Mutating a minibinder against a PqqD family protein

The surface covered by the binder ran across the target's β-strands and onto the neighboring helices and loops. The target was a PqqD family protein from Spirosomataceae, possibly a single domain of it, and the binder was a 93-residue minibinder. All structures and outcomes here were computed, and none was measured experimentally.

Target sequence: MVNSLAKYRASQCQVSSNLCGSTILLNHRKGTYYELNEVGTTIWERLKTESVTFEELKALILDDYDVDVSVATNDLEKIINELLHEKLLEIA

Starting binder: KKYFSYSLIEDQDLNELFFNFFGSPIGIEDLVKKLLEEGLSLDEYLNEIREKIEKLSPGERRAAEIYIELFKELFKKLEEERRERERRERRRQ

Predicted starting complex, target first:
């Protein structure tokens, strides 16, 4: 469940690295590790450098990938909520 | 069709690597803070664990790569935060 006006950014309690086209992340407060696939990496690279809205992230996906809008919306909502839950992402 | 996925890395090998590199209950963030307080550089730490890295099996290489990359990133982040605090303290004096 995402707010269309909210801007999202990578949180202060993580570090990440691009490893062979995937992203590895550490929440260094919790000591937990995560991996994002190639599509997740595309989104993450933007979230590392600026605060962006859900719609901006969706546009990025639709520009870069041949995917149905409803699939992109559902998958993006899921990953945003998961990253927020794991405190890898925050609302700016 | 699912285009996005993330997974929590609960790899048993990664957990063992943590124990081997830390040697104690100190977490990665606490280790980096300790190294910075002691003035030990990133290169010095990596040299200290070189022998442990060389003994890793081929199957452990991915876990070691993940650890080293994330450790480097955390070291750089906390080093910069420390420098910024020191700059603020100097301006107050």
């Amino acid at each position: 469940m995402v707010n269309s006006l909210a801007k999202y950014r990578a949180s202060q309690c993580q570090v990440s690295s691009n490893l062979c086209g995937s992203t590895i992340l550490l929440n260094h407060r919790k000591g937990t590790y995560y991996e994002l696939n190639e599509v997740g990496t595309t989104i993450w690279e933007r979230l590392k450098t600026e605060s962006v809205t859900f719609e901006e992230l969706k546009a990025l996906i639709l520009d870069d990938y041949d995917v149905d809008v409803s699939v992109a919306t559902n998958d993006l909502e899921k990953i945003i909520n998961e990253l927020l839950h794991e405190k890898l992402l925050e609302i700016a | 069709k699912k285009y996005f996925s993330y997974s929590l890395i609960e790899d048993q090998d990664l957990n063992e690597l943590f124990f081997n590199f830390f040697g104690s209950p100190i977490g990665i963030e606490d280790l980096v803070k300790k190294l910075l307080e002691e003035g030990l550089s990133l290169d010095e730490y990596l040299n200290e664990i070189r022998e442990k890295i060389e003994k890793l099996s081929p199957g452990e290489r991915r876990a070691a790569e993940i650890y080293i990359e994330l450790f480097k990133e955390l070291f750089k982040k906390l080093e910069e935060e420390r420098r910024e605090r020191e700059r603020r303290e100097r301006r107050r004096q």

Every mutation was in the binder, and each variant was compared with the parent, the best design up to that point.

1. E29R+R62I+L70R made a far poorer predicted binder, with no reliable placement on the target. In the parent, Glu29 hydrogen-bonded to target His28 and formed a salt bridge with target Arg29, while Leu70 lay against target Val15, Ile24, Leu26 and Tyr33. Arginine plausibly suited neither site. Binder Arg62 had made no consistent contact.

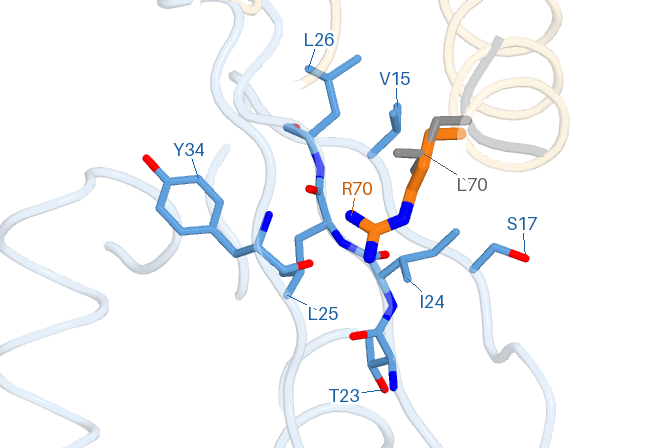
L70R overlaid on the parent's pose near target Val15, Ile24 and Leu26, with the old side chain gray, the new one orange and target residues blue. Each close-up shows one of several predicted models, with close polar atoms joined by dashes; the text follows the consensus of the predictions, so the two can differ.

2. With L8A, predicted binding was weaker. Alanine still reached target Tyr34, as leucine had, but binder Ile66 lost target Ile24. The smaller side chain probably offered less hydrophobic surface.

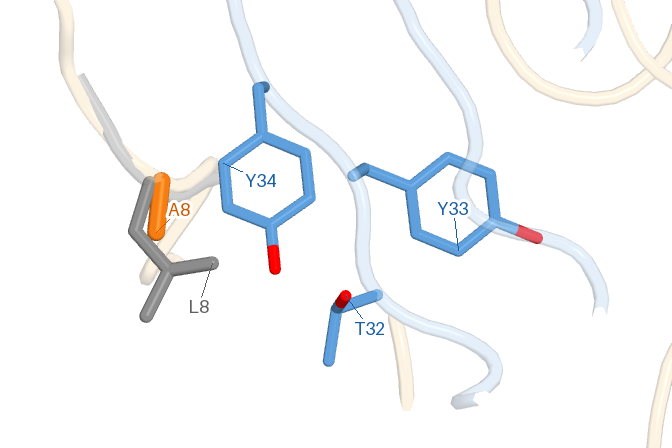
L8A beside target Thr32, Tyr33 and Tyr34.

3. The calculation disfavored S7L+E65K+K77Y. Binder Lys77 had hydrogen-bonded to target His28 and the backbone of Gln12 and Gln14, whereas tyrosine only grazed that region. Binder positions 7 and 65 made little contact either way. The lost hydrogen bonds were a likely cause, though not tested separately.

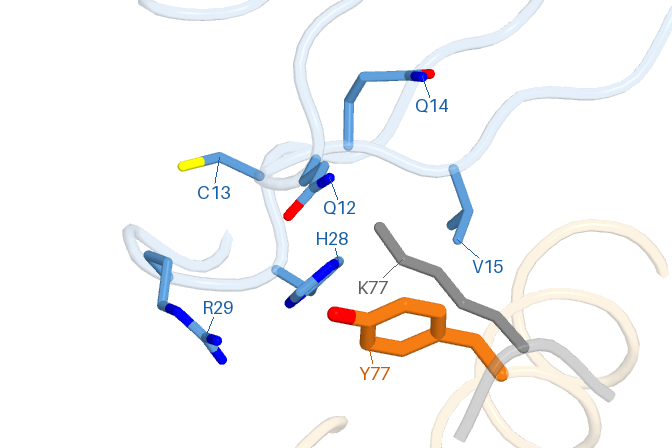
K77Y with target Gln12, Gln14, Val15 and His28.

4. Y6P improved the modelled interface and became the parent. Tyrosine had rested on target Glu82; proline instead met target Val39, Asp75 and Ile79. Binder Ser7 gained backbone hydrogen bonds with target Asn37, and binder Lys2 reached target Tyr65. Proline's rigid ring may have held this loop in a better-fitting shape.

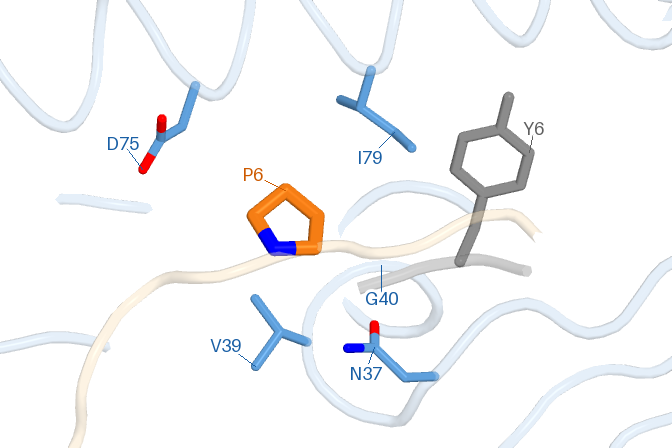
Y6P near target Val39, Asp75 and Ile79, with the old binder overlaid on the new pose.

5. E10H left predicted binding essentially unchanged, and the parent stayed. Histidine lay against target Thr32 and Tyr34 just as glutamate had, suggesting that this strand position did not need an acid.

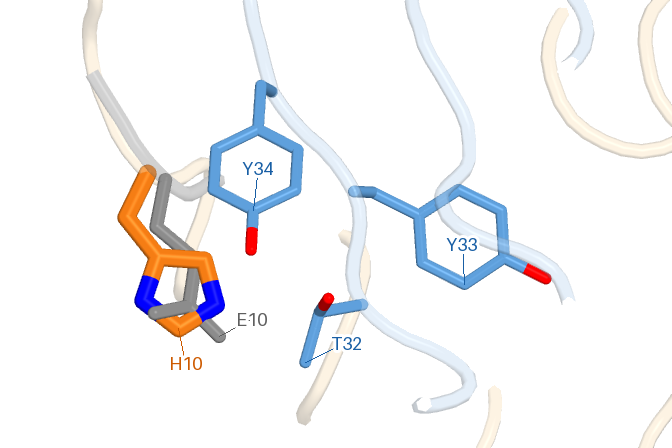
E10H alongside target Thr32 and Tyr34.

6. On introducing E29N, the modelled interface deteriorated sharply. The shorter, neutral asparagine lost glutamate's hydrogen bond to target His28. Binder Lys77 also lost its bond to that histidine, and binder Ile28 left target Leu26. Glutamate thus seemed to support a whole cluster of contacts.

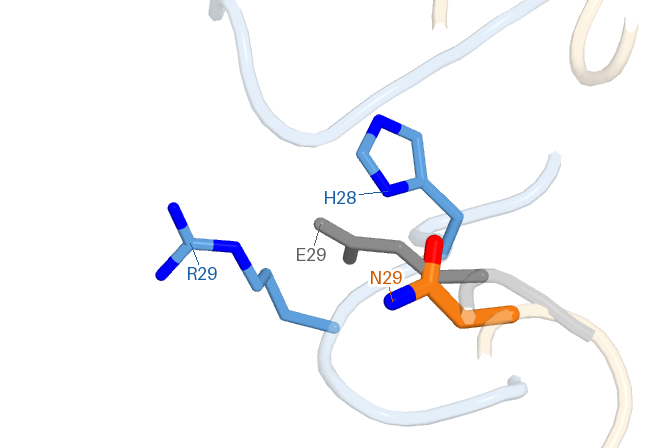
E29N facing target His28 and Arg29.

7. L8A, now on the Pro6 parent, was expected to be a much weaker binder. Leu8 had by then extended its contacts from target Tyr34 to Leu36, Glu82, Leu83 and Leu88. Alanine kept only Tyr34, the binder shifted, and its Phe4 lost target Tyr65 and Val67. The same mutation probably cost more this time because the leucine had been doing more.

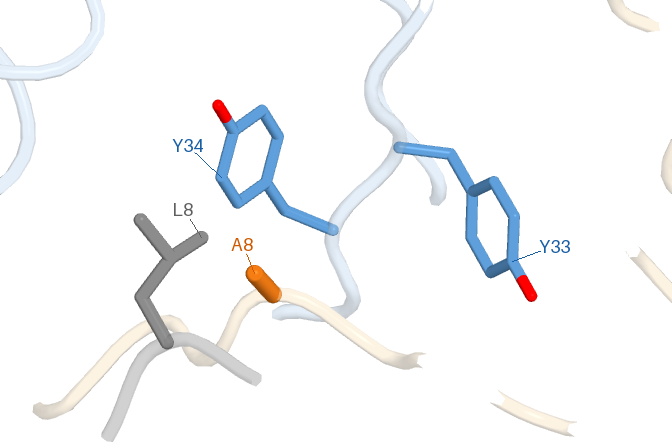
L8A near target Tyr33 and Tyr34, with the old binder overlaid on the new pose.

8. D11S+E29L+L74R was strongly disfavored by the calculation, which found no dependable binding arrangement. Binder Asp11 had lain against target Glu35, and binder Leu74 against target Val15 and His28. Leucine at position 29 could not reproduce glutamate's hydrogen bond, which fitted the E29N result, but the other mutations may have contributed.

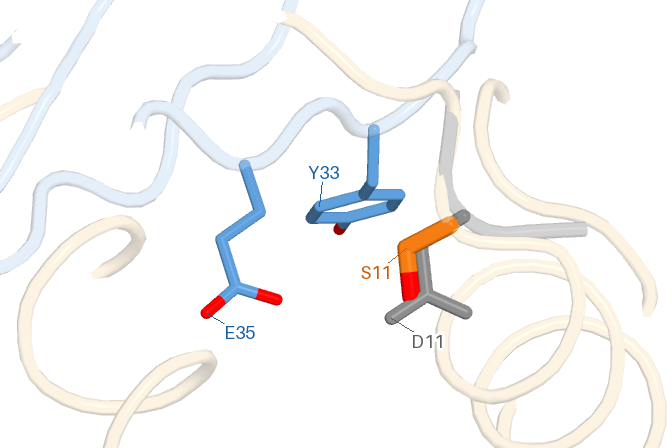
D11S next to target Tyr33 and Glu35.

9. K2L gave a poorer predicted binder. Both lysine and leucine leaned on target Tyr65 from the binder's N-terminal loop, so the contacts did not explain the decline.

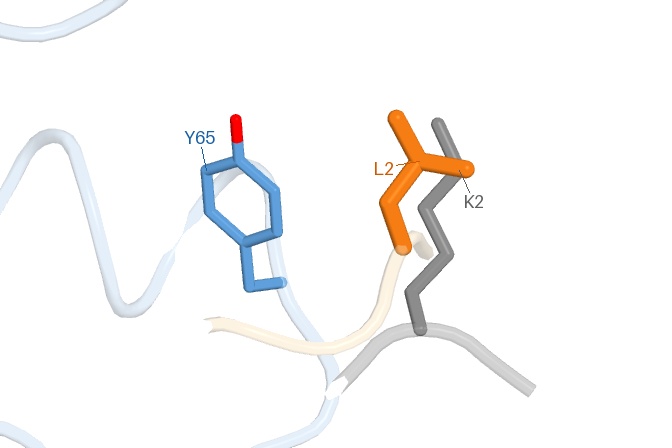
K2L beside target Tyr65.

10. With D11L, predicted binding was much stronger, and this variant became the parent. Aspartate had placed a negative charge close to target Glu35. Leucine kept the backbone hydrogen bond to target Tyr33 and nestled against Tyr33, Tyr34 and Glu35, while binder Tyr67 also reached target Tyr33. The gain probably combined relief of repulsion with new hydrophobic packing. Serine had also removed the charge, but its companion mutations obscured its effect.

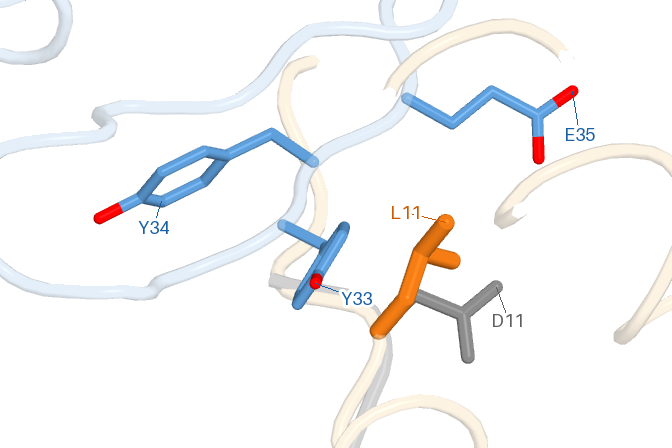
D11L with target Tyr33, Tyr34 and Glu35.

11. L70K caused a large deterioration of the modelled interface, leaving no trustworthy pose. From the binder's fourth helix, Leu70 had covered target Val15, Ser16, Ile24, Leu25, Leu26 and Tyr33. Burying a charge in this mostly nonpolar patch was presumably too costly.

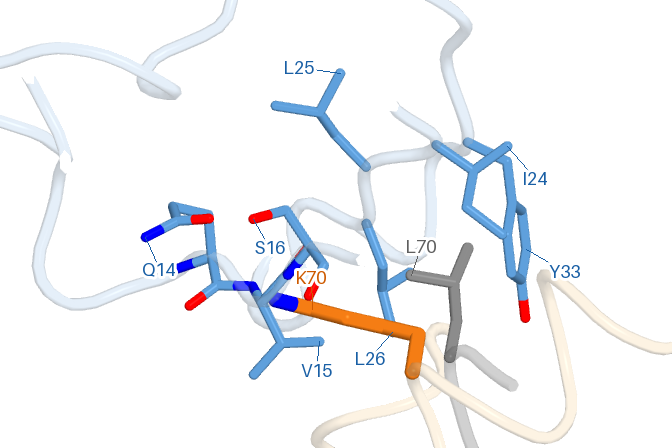
L70K overlaid on the parent's pose near target Val15, Ile24, Leu26 and Tyr33.

12. Y3F+E10D+L70E was likewise a far poorer predicted binder and could not be placed reliably. Binder Tyr3 had only brushed the target, and binder Glu10 had touched target Tyr34. Suspicion fell mainly on position 70, where every charged replacement had accompanied a lost pose, although only lysine was tested alone.

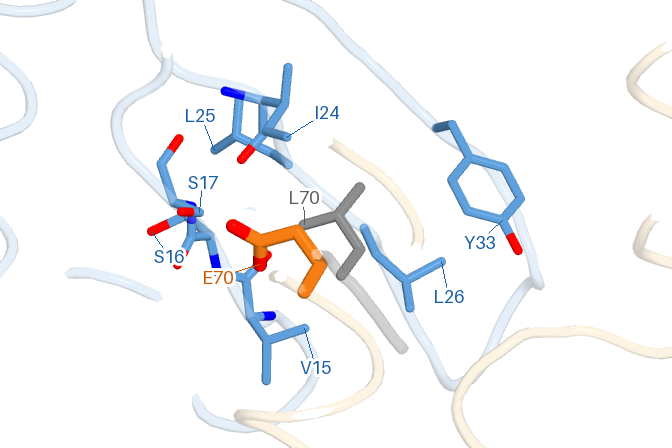
L70E overlaid on the parent's pose near target Val15, Ile24, Leu26 and Tyr33.

13. I9Y made no appreciable difference to the modelled interface and was not kept. Tyrosine preserved the backbone hydrogen bond with target Glu35 and added side-chain contact with it. This position appeared to contribute mainly through strand pairing.

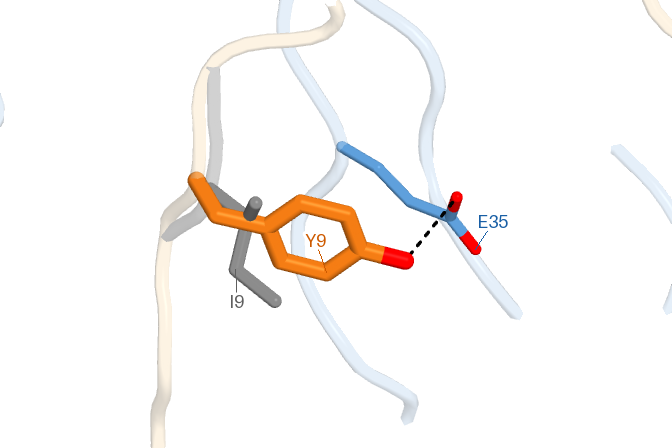
I9Y beside target Glu35.

14. The calculation favored L8F+Q12G+E69A, which became the parent. Phe8 kept leucine's partners and also reached target Ile79 and Glu86. Gly12 formed a backbone hydrogen bond with target Tyr33, where glutamine had made no lasting contact, and binder Leu14 gained one with target Gly31. Binder position 69 remained peripheral. Fuller packing and longer strand pairing may both have helped, but no mutation could be credited individually.

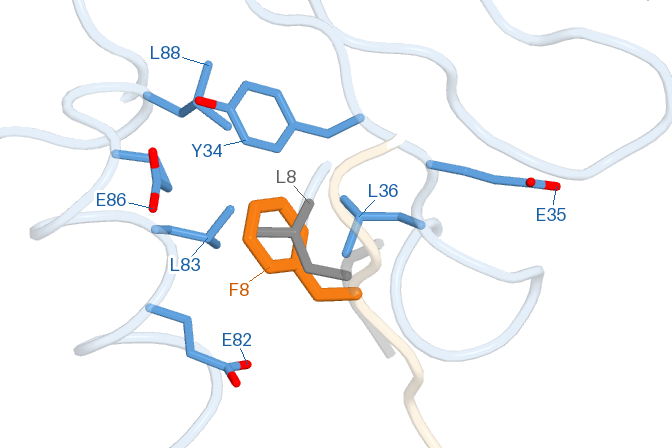
L8F among target Tyr34, Leu36, Leu83, Glu86 and Leu88.

15. F4Y+I9R+E10I was expected to be a weaker binder. Tyr4 gained a hydrogen bond to target Asp75 but lost phenylalanine's contacts with target Ile43 and Ala72. Arg9 added a salt bridge to target Glu35, and Ile10 removed a negative charge near target Glu86. Those apparent gains may have been outweighed by looser packing at position 4, though the combination left this uncertain.

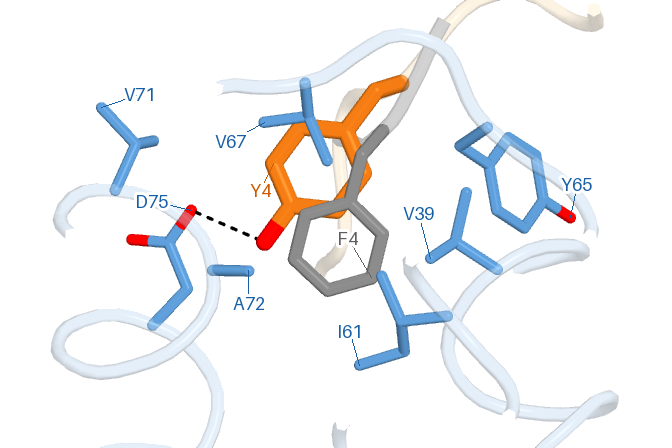
F4Y among target Val39, Ile61, Tyr65, Val67 and Asp75.

16. After Y3K, predicted binding was far weaker. Tyrosine had only skimmed target Val39 and Tyr65, and lysine skimmed Tyr65 alone. Yet binder Phe4 lost target Ile43, and binder Ser7 lost a backbone hydrogen bond with target Asn37. Tyr3 may have acted indirectly, by supporting the loop's shape.

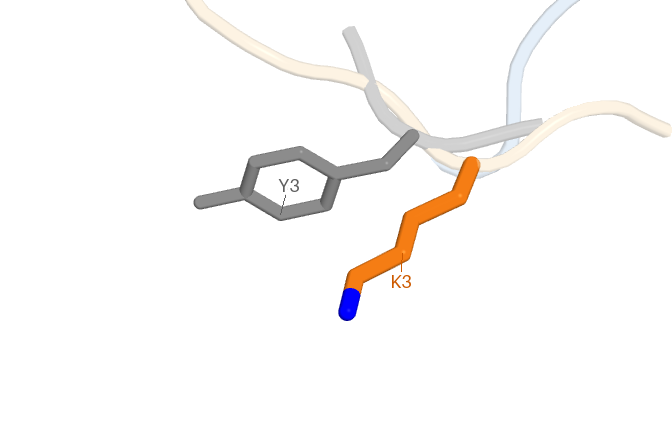
Y3K, with no target residue close enough to be drawn.

The best design was variant 14, carrying Y6P+L8F+D11L+Q12G+E69A. It was a far better predicted binder than the starting design, with a confidently modelled interface.

Final binder: KKYFSPSFIELGDLNELFFNFFGSPIGIEDLVKKLLEEGLSLDEYLNEIREKIEKLSPGERRAAEIYIALFKELFKKLEEERRERERRERRRQ

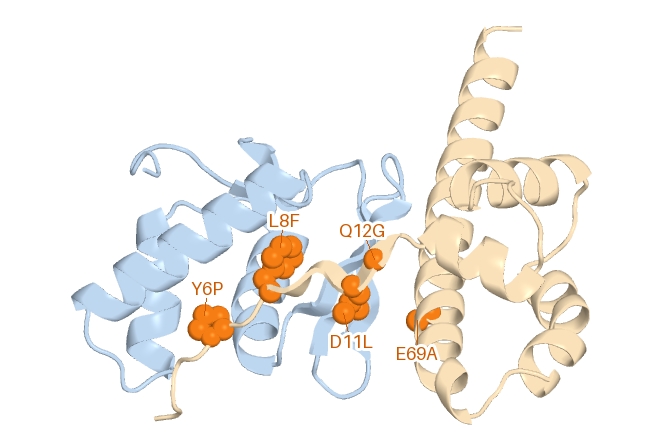
The final complex, with the target pale blue, the binder pale orange and side chains that differ from the start as orange spheres.

For this target, the predictions favored a binder strand paired along target Tyr33 to Glu35, with hydrophobic side chains anchoring it. Binder position 8 needed bulk, leucine or phenylalanine, against target Tyr34, Leu36 and Leu83. Position 11 did much better with leucine than with an acid beside target Glu35. Glycine at 12 accompanied longer pairing, while positions 9 and 10 each tolerated a substitution.

In the binder's preceding loop, the calculations favored Pro6 and the retention of Lys2, Tyr3 and probably Phe4, which sat among target Val39, Ile43 and Ile61. From the binder's helices, they favored Leu70 on the nonpolar patch around target Ile24 and Leu26, with Glu29 and probably Lys77 hydrogen-bonding to target His28.

The changes to avoid, by these predictions, were a charge at binder position 70, a small side chain at 8, loss of glutamate at 29 and lysine at 3, even though that last position had little direct contact with the target.